# Fitting a nanobody to the helices of ArsR

How does a protein grip a surface where charged and oily side chains sit side by side? Covering the oily groups is favorable, but every charge covered along with them loses water and needs a new partner. That is the problem posed by a mostly helical site on our target, the transcription regulator ArsR from Thermotogota.

Here is the target sequence: MIIIKENIKEHDYYVDIAEFFSAFADPTRLKILHVLLDGEKCVQKISTLLELNQSTCSHQLKLLKQYKLVKARREGKFIRYSLDDEHIEKIIKIGDEHVKGDD

And here is our starting binder, a nanobody: QVQLQESGGGLVQAGGSLRLSCAASGFTVEYYRMGWYRQAPGKEREFVAAIYPNGPTYYADSVKGRFTISRDNAKNTVYLQMNSLKPEDTAVYYCAARKILDESGSEYWGQGTQVTVSS

Predicted complex (target, then binder):
């Protein structure tokens, strides 16, 4: 049973959840999400691992945060990102299993 | 303080065009779901168009192909280009903003701008 927030009409909810899933539908964002599977990282570390410039990486992380795929924690002058919760990790892993044909 | 200010409404002949603007302050429009709604006298407020943070746009069936929502992130402004206007498009048009998947469900609304389409 889908629980719909009181202030969101059913039509708006399906648009919102469609956009939630569409936030995964980008190779760069998928690479970022996969890098975060083993723990939180700062923008510089993610950028280095993926060979992205930091402004591109930061922009993608901000978008992922708005869709609640990642969360941010301030550590002094730095911001560290992690997957938002266990549901995001499960979605990524199930998607990988489906695509790769887990044998 | 969050504020949304609509402008660009007015009187226009059927078949004409108008461009509405929604200037935002207190938040960044790029990271919000921005939408246009309208309310004709004696009717319920209805959805017109929305633009999502990644850029996808959505339209009510009654305006598809005639209206275009867009945004200018540098000006922190959202637009509604309205073409081929019909008398039934007459309404007060409202700009609205909300975060996606926000548990509080908070929405911010402008004061509205009147659009009147004469036959």
């Amino acid at each position: 049973m889908i629980i719909i927030k009181e202030n969101i009409k059913e039509h708006d909810y399906y648009v919102d959840i469609a956009e939630f899933f569409s936030a995964f539908a980008d190779p760069t964002r998928l690479k970022i999400l996969h890098v975060l599977l083993d723990g939180e990282k700062c923008v510089q570390k993610i950028s280095t691992l993926l060979e992205l410039n930091q402004s591109t990486c930061s922009h993608q992380l901000k978008l992922l945060k708005q869709y609640k795929l990642v969360k941010a924690r301030r550590e002094g002058k730095f911001i560290r990102y992690s997957l938002d919760d266990e549901h995001i990790e499960k979605i990524i892993k199930i998607g990988d299993e489906h695509v790769k044909g887990d044998d | 303080q969050v504020q949304l200010q609509e402008s660009g409404g007015g009187l226009v002949q059927a078949g004409g065009s108008l461009r509405l603007s929604c200037a935002a302050s207190g938040f960044t429009v790029e990271y919000y779901r921005m939408g246009w709604y309208r309310q004709a006298p004696g009717k319920e407020r209805e959805f017109v168009a929305a633009i999502y943070p990644n850029g996808p746009t959505y339209y009510a069936d009654s305006v598809k192909g005639r209206f275009t929502i867009s945004r200018d992130n540098a000006k922190n402004t959202v637009y509604l280009q309205m073409n081929s206007l019909k008398p039934e498009d007459t309404a007060v048009y409202y700009c609205a903003a909300r975060k996606i998947l926000d548990e509080s469900g908070s929405e911010y609304w402008g004061q509205g701008t009147q659009v009147t389409v004469s036959s």

The structures and outcomes we'll discuss are all computed predictions, untested at the bench. Numbering runs sequentially along each chain, without an antibody scheme, and CDR1, CDR2 and CDR3 are the nanobody's binding loops. Each variant is made from, and compared with, the best design so far, which I'll call the reference.

## Across the binding loops

We begin in CDR2. Following the substitution of tyrosine 52 to lysine, the binder is predicted to bind more weakly. The tyrosine lies against the target's Val15, Asp16 and Glu19 and hydrogen-bonds to Asp16. Lysine might seem a natural partner for those acids, but this variant has no reliable modelled placement, which suggests that charge cannot replace the ring.

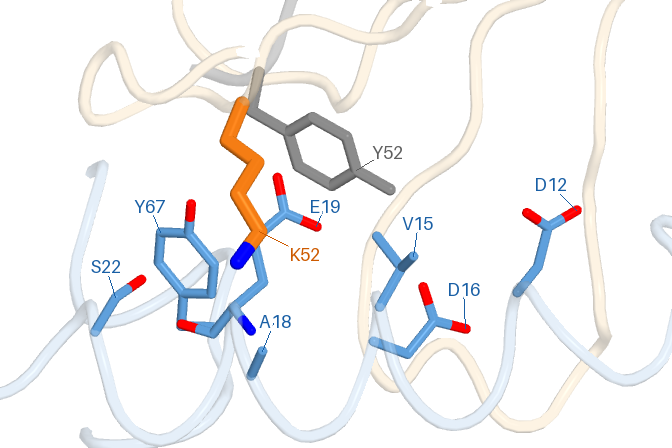
Tyrosine 52 (gray) to lysine (orange), with target residues in blue, including Val15, Asp16 and Glu19. These views use one predicted model apiece and draw its polar contacts as dashes; the text follows the consensus of the predictions, so the two can differ.

In silico, tyrosine 31 to arginine in CDR1, together with glutamate 103 to glutamine in CDR3, should lower affinity. Tyr31 rests on the target's Lys62, Leu63 and Gln66, while the binder's Glu103 only grazes target Lys68. The new complex is uncertain, and we cannot separate the two substitutions.

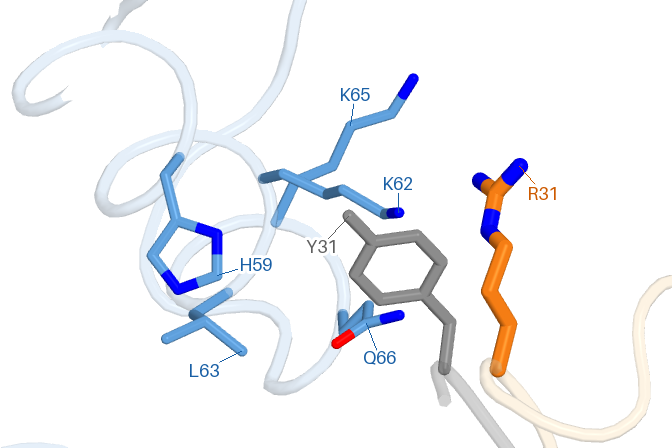
Tyrosine 31 to arginine, beside target Lys62, Leu63 and Gln66.

For the tyrosine 52 to valine variant, we'd expect weaker binding than the reference's. No clear pose emerges, but valine is short and has no hydroxyl, so it probably sacrifices both packing and the hydrogen bond to target Asp16.

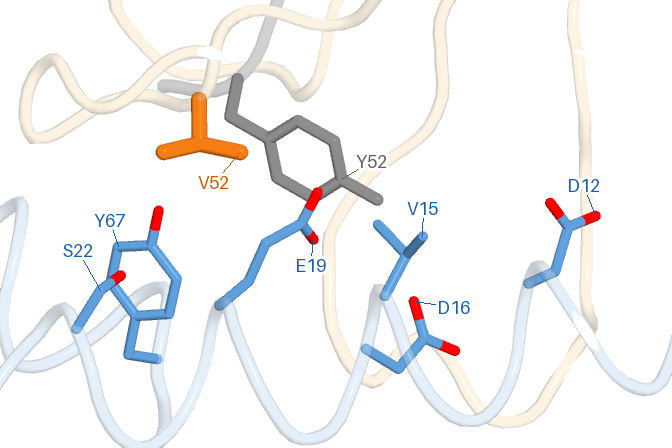
Tyrosine 52 to valine, near target Val15, Asp16 and Glu19.

For leucine 101 to tyrosine, in CDR3, predicted binding is lower. The leucine touches the target's Phe20, and its backbone hydrogen-bonds to target Lys68. The variant cannot be placed with confidence, so contacts don't tell us what tyrosine disturbs.

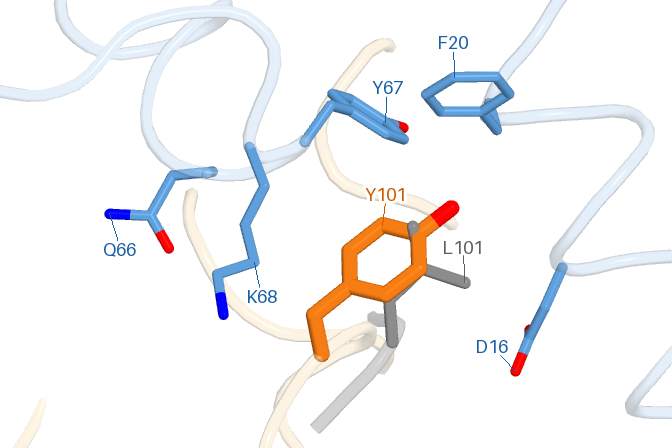
Leucine 101 to tyrosine, near target Phe20 and Lys68.

With proline 56 changed to arginine in CDR2, the modelled binder holds about as strongly as before. Arginine keeps proline's packing against target Glu19, adding a salt bridge to it and a hydrogen bond to target Ser22. The binder's Asn54 also gains a bond to Glu19. Perhaps desolvating and ordering a long side chain cancels these gains. Proline stays.

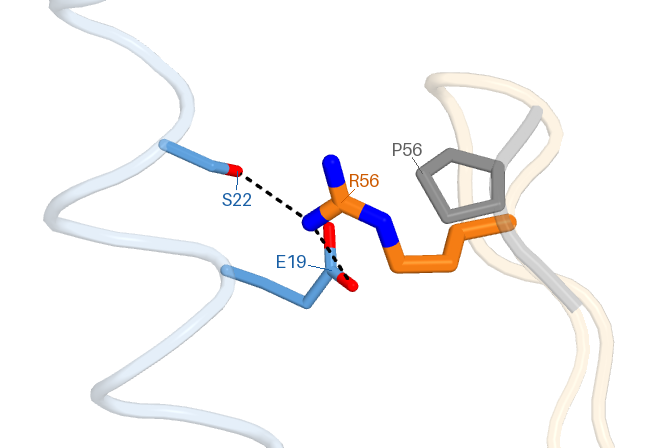
Proline 56 to arginine, with target Glu19 and Ser22.

By computation, tyrosine 31 to isoleucine should reduce affinity. We have no trustworthy pose, but isoleucine branches right beside the backbone and may fit poorly where the ring meets target Lys62, Leu63 and Gln66.

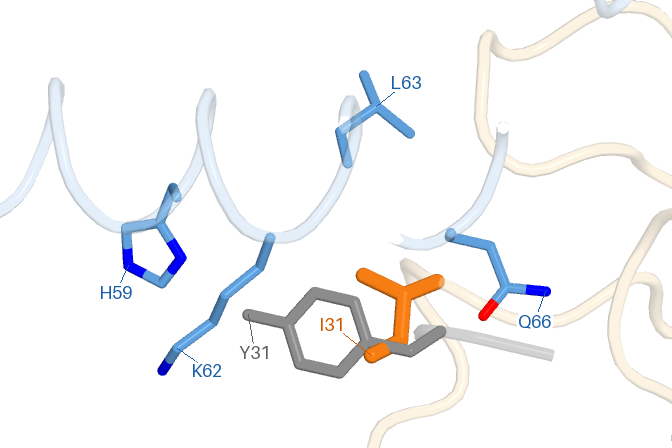
Tyrosine 31 to isoleucine, beside target Lys62, Leu63 and Gln66.

For asparagine 54 to serine in CDR2, combined with leucine 101 to tyrosine, we'd expect binding below the reference's. Asn54 leans on target Tyr67 and makes a backbone hydrogen bond to it, while the variant's contacts are unresolved. Since Tyr101 is unfavorable alone, we learn little about the serine.

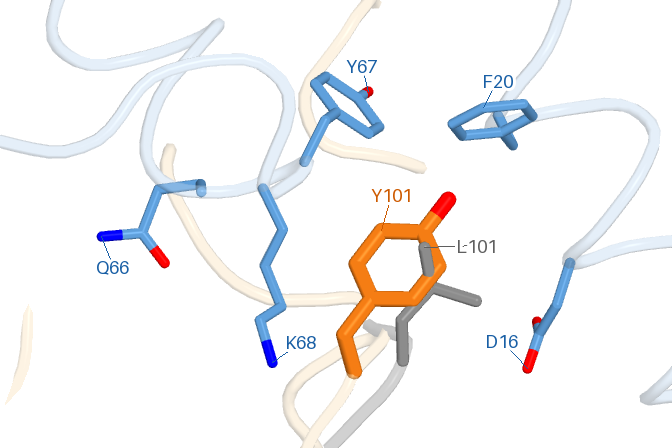
Leucine 101 to tyrosine in the double variant, near target Phe20, Tyr67 and Lys68.

For leucine 101 to glycine, computed binding is lower. Glycine leaves no side chain to meet target Phe20 and may loosen the loop, though the binding geometry is uncertain. Our reference is still the starting design.

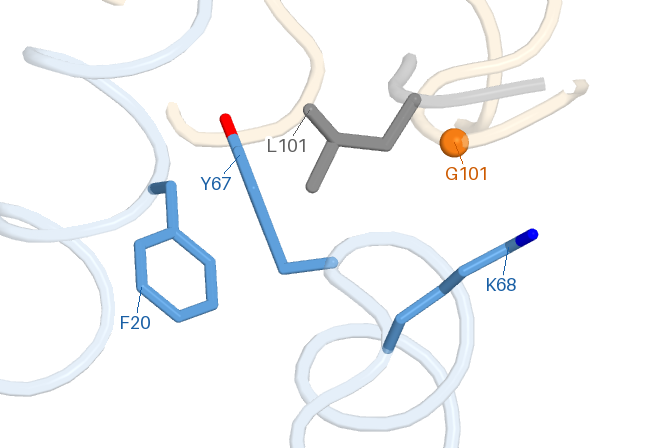
Leucine 101 to glycine, laid onto the earlier design's pose, with target Phe20, Tyr67 and Lys68.

## CDR2 beside the target's Glu19

Following proline 56 to asparagine, the binder is predicted to bind more strongly. Asparagine preserves the packing on target Glu19 and adds a hydrogen bond to it. Elsewhere, the binder's Asn54 bonds to target Ser22, its Ile100 and Leu101 settle against target Gln66 and Lys68, and its Tyr31 leaves target Leu63. Arginine also removes the proline, without benefit, so the compact amide may be what matters. This becomes our reference.

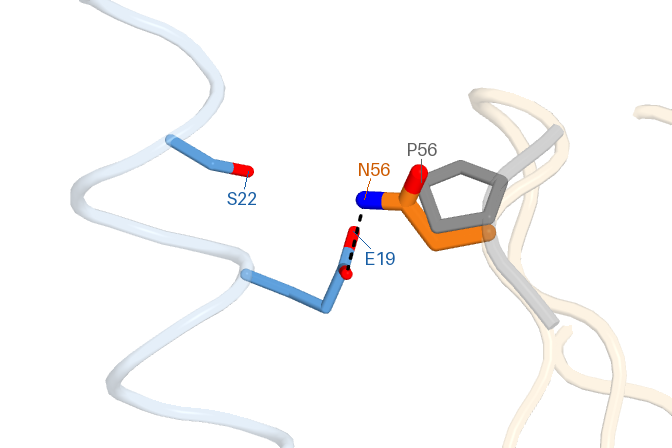
Proline 56 to asparagine, with target Glu19 and Ser22.

## Along CDR3

In silico, leucine 101 to phenylalanine should leave affinity about the same. The ring keeps contact with the target's Phe20 and Lys68 and reaches its Asp16 and Tyr67. However, the backbone bond to Lys68 goes, as does binder Ile100's contact with target Gln66. It looks like an even trade, and leucine stays.

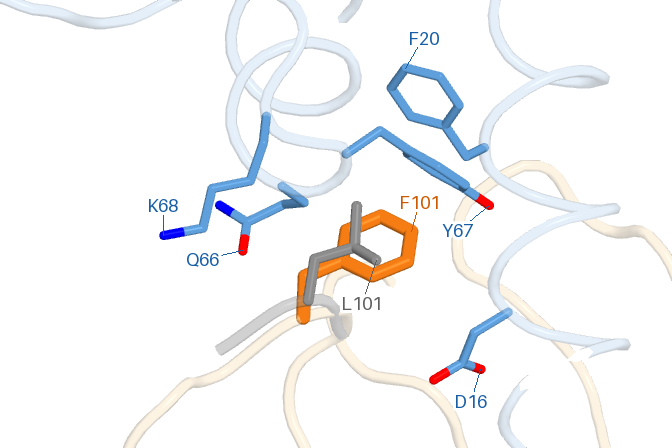
Leucine 101 to phenylalanine, among target Asp16, Phe20, Tyr67 and Lys68.

For glycine 105 to tyrosine with glutamate 107 to tyrosine, we'd expect stronger binding than the reference's. Neither original residue touches the target consistently. Now the pose shifts: Tyr105 lies against target Lys9 and hydrogen-bonds to Asp16, while Tyr107 meets target Ile8 and bonds to Asp12. Removing a negative charge near these acids may also help, but neither substitution can take the credit alone. Both are carried forward.

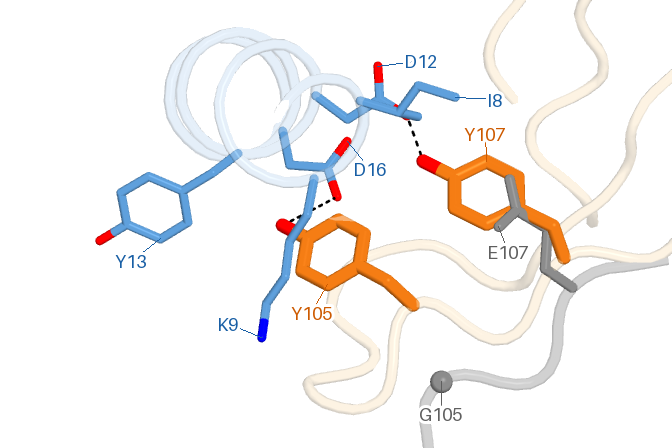
Glycine 105 and glutamate 107 to tyrosine, with the old binder laid onto the new pose, near target Ile8, Lys9, Asp12 and Asp16.

## Facing the target's charged residues

For asparagine 54 to glutamate, predicted binding is lower. Glutamate forms a salt bridge with target Arg29 and keeps the backbone bond to target Tyr67. It loses asparagine's packing on that ring and its other hydrogen bonds, to target Glu19 and Tyr67. Apparently the new ion pair doesn't repay those losses.

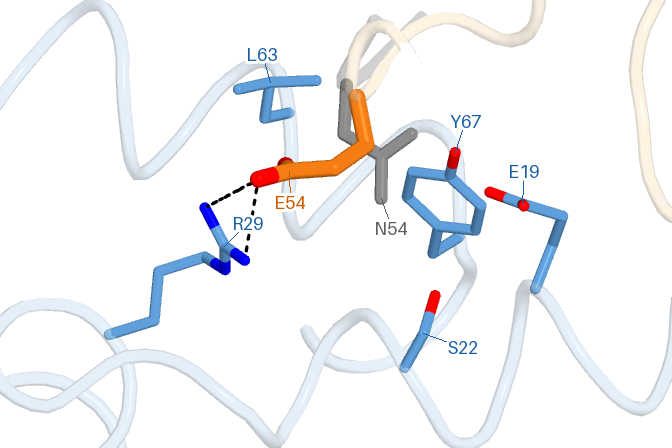
Asparagine 54 to glutamate, near target Glu19, Arg29 and Tyr67.

Following arginine 98 to tyrosine in CDR3, the modelled binder holds far more weakly. In the reference, arginine forms salt bridges with both Asp12 and Asp16 of the target. Tyrosine touches and hydrogen-bonds to Asp16 alone. These neighboring acids probably need a positive partner here.

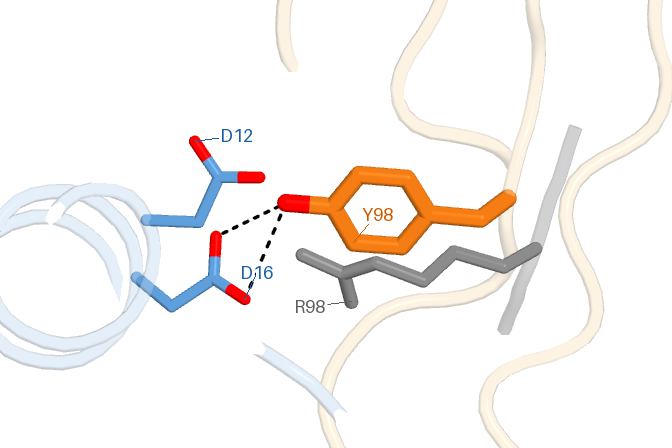
Arginine 98 to tyrosine, with target Asp12 and Asp16.

By computation, asparagine 54 to tyrosine should raise affinity. Asparagine's hydrogen bonds disappear, but the ring spreads over the target's Ala23, Arg29, Leu63 and Tyr67. Set beside the glutamate result, this suggests a patch that rewards broad packing more than charge pairing. Tyr54 joins the reference.

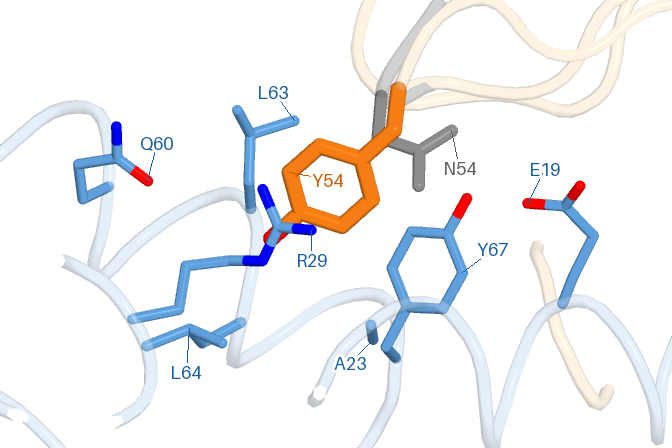
Asparagine 54 to tyrosine, among target Ala23, Arg29, Leu63 and Tyr67.

For tyrosine 58 to lysine, in CDR2, we'd expect far weaker binding than the reference's. Lysine still touches target Val15 but loses tyrosine's packing and hydrogen bond with Glu19. The binder's Arg33 and Tyr107 also lose their links to target Asp12, so the ring may steady a wider network.

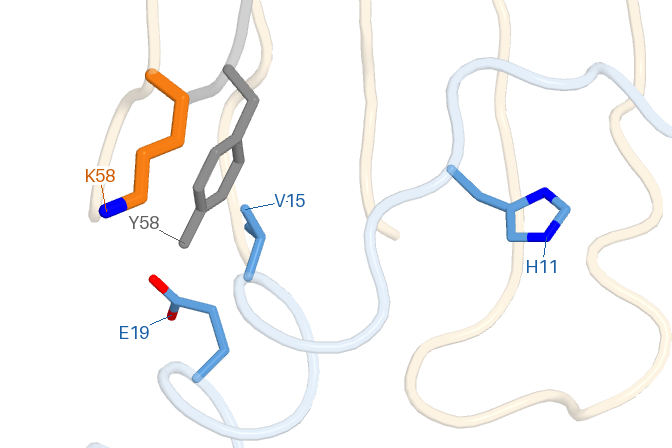
Tyrosine 58 to lysine, near target His11, Val15 and Glu19.

## Around the target's Leu63, Phe20 and Val15

For tyrosine 31 to leucine, computed binding is roughly steady. Leucine retains the target's Leu63 and Gln66 while letting go of Lys62, and the binder's Trp109 picks up target Ile8. A ring seems dispensable here. Leucine branches farther out than isoleucine, which may explain their different outcomes, though the reference has changed too. Tyr31 remains.

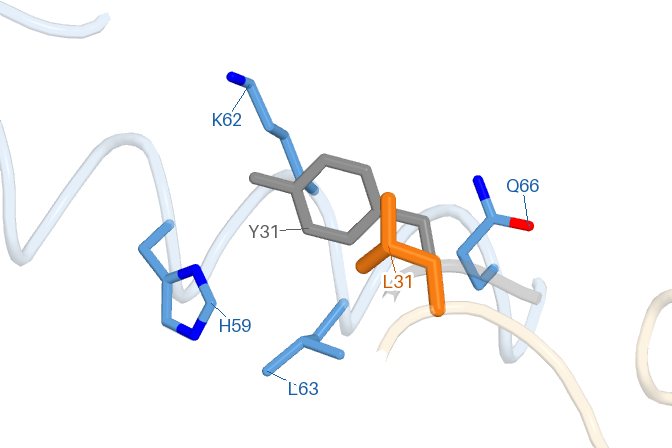
Tyrosine 31 to leucine, beside target Lys62, Leu63 and Gln66.

Following leucine 101 to glutamine, the binder is predicted to bind about as strongly as before. Glutamine loses contact with target Asp16 but still lies against Phe20, Tyr67 and Lys68, with the backbone bond intact. Its methylene groups plausibly stand in for leucine. The reference is unchanged.

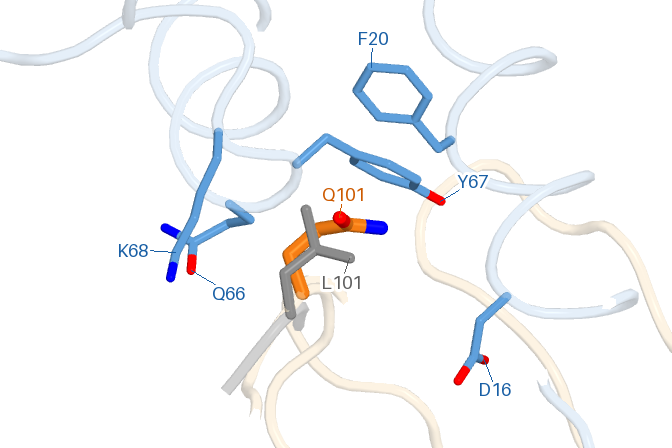
Leucine 101 to glutamine, near target Phe20, Tyr67 and Lys68.

In silico, tyrosine 52 to asparagine should lower affinity sharply. Asparagine touches and hydrogen-bonds to target Glu19 but gives up Val15 and Asp16. Meanwhile, the binder's Asn56 loses its hold on Glu19, and its Tyr58 loses a hydrogen bond there. New packing by binder Arg33 and Tyr105, on target Val15 and Lys9, doesn't compensate. The ring appears to organize its neighbors.

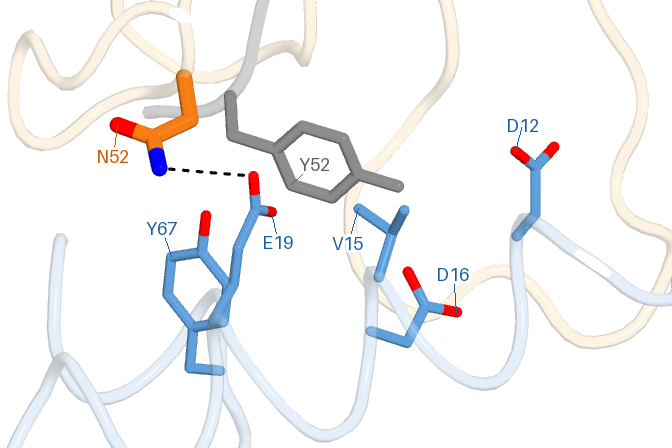
Tyrosine 52 to asparagine, near target Val15, Asp16 and Glu19.

## The interface as a whole

The best design overall carries proline 56 to asparagine, glycine 105 to tyrosine, glutamate 107 to tyrosine and asparagine 54 to tyrosine. Its predicted binding is far better than the starting design's, with moderate confidence in the modelled interface.

Here is its sequence: QVQLQESGGGLVQAGGSLRLSCAASGFTVEYYRMGWYRQAPGKEREFVAAIYPYGNTYYADSVKGRFTISRDNAKNTVYLQMNSLKPEDTAVYYCAARKILDESYSYYWGQGTQVTVSS

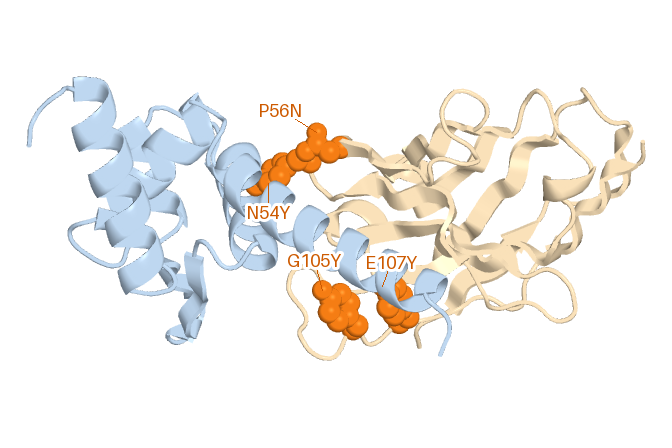
The whole final complex, with the target pale blue, the binder pale orange and side chains that differ from the start as orange spheres.

So what does this target want? Along its acidic helix, bearing Asp12, Asp16 and Glu19, the predictions favor a positive arginine at binder position 98 and tyrosines at 52 and 58, which both pack and hydrogen-bond. They favor a compact amide at 56, and tyrosines at 105 and 107 as a pair, although only Tyr107 keeps a steady contact in the final model. Over the target's Ala23, Leu63 and Tyr67, they favor a broad ring at binder position 54.

Binder positions 31 and 101 allow some latitude: tyrosine or leucine at 31, and leucine, phenylalanine or glutamine at 101. In the starting background, the predictions disfavor isoleucine at 31 and glycine or tyrosine at 101. They also caution against shrinking Tyr52, neutralizing Arg98, or trading a well-packed side chain for a charge merely because the opposite charge lies nearby.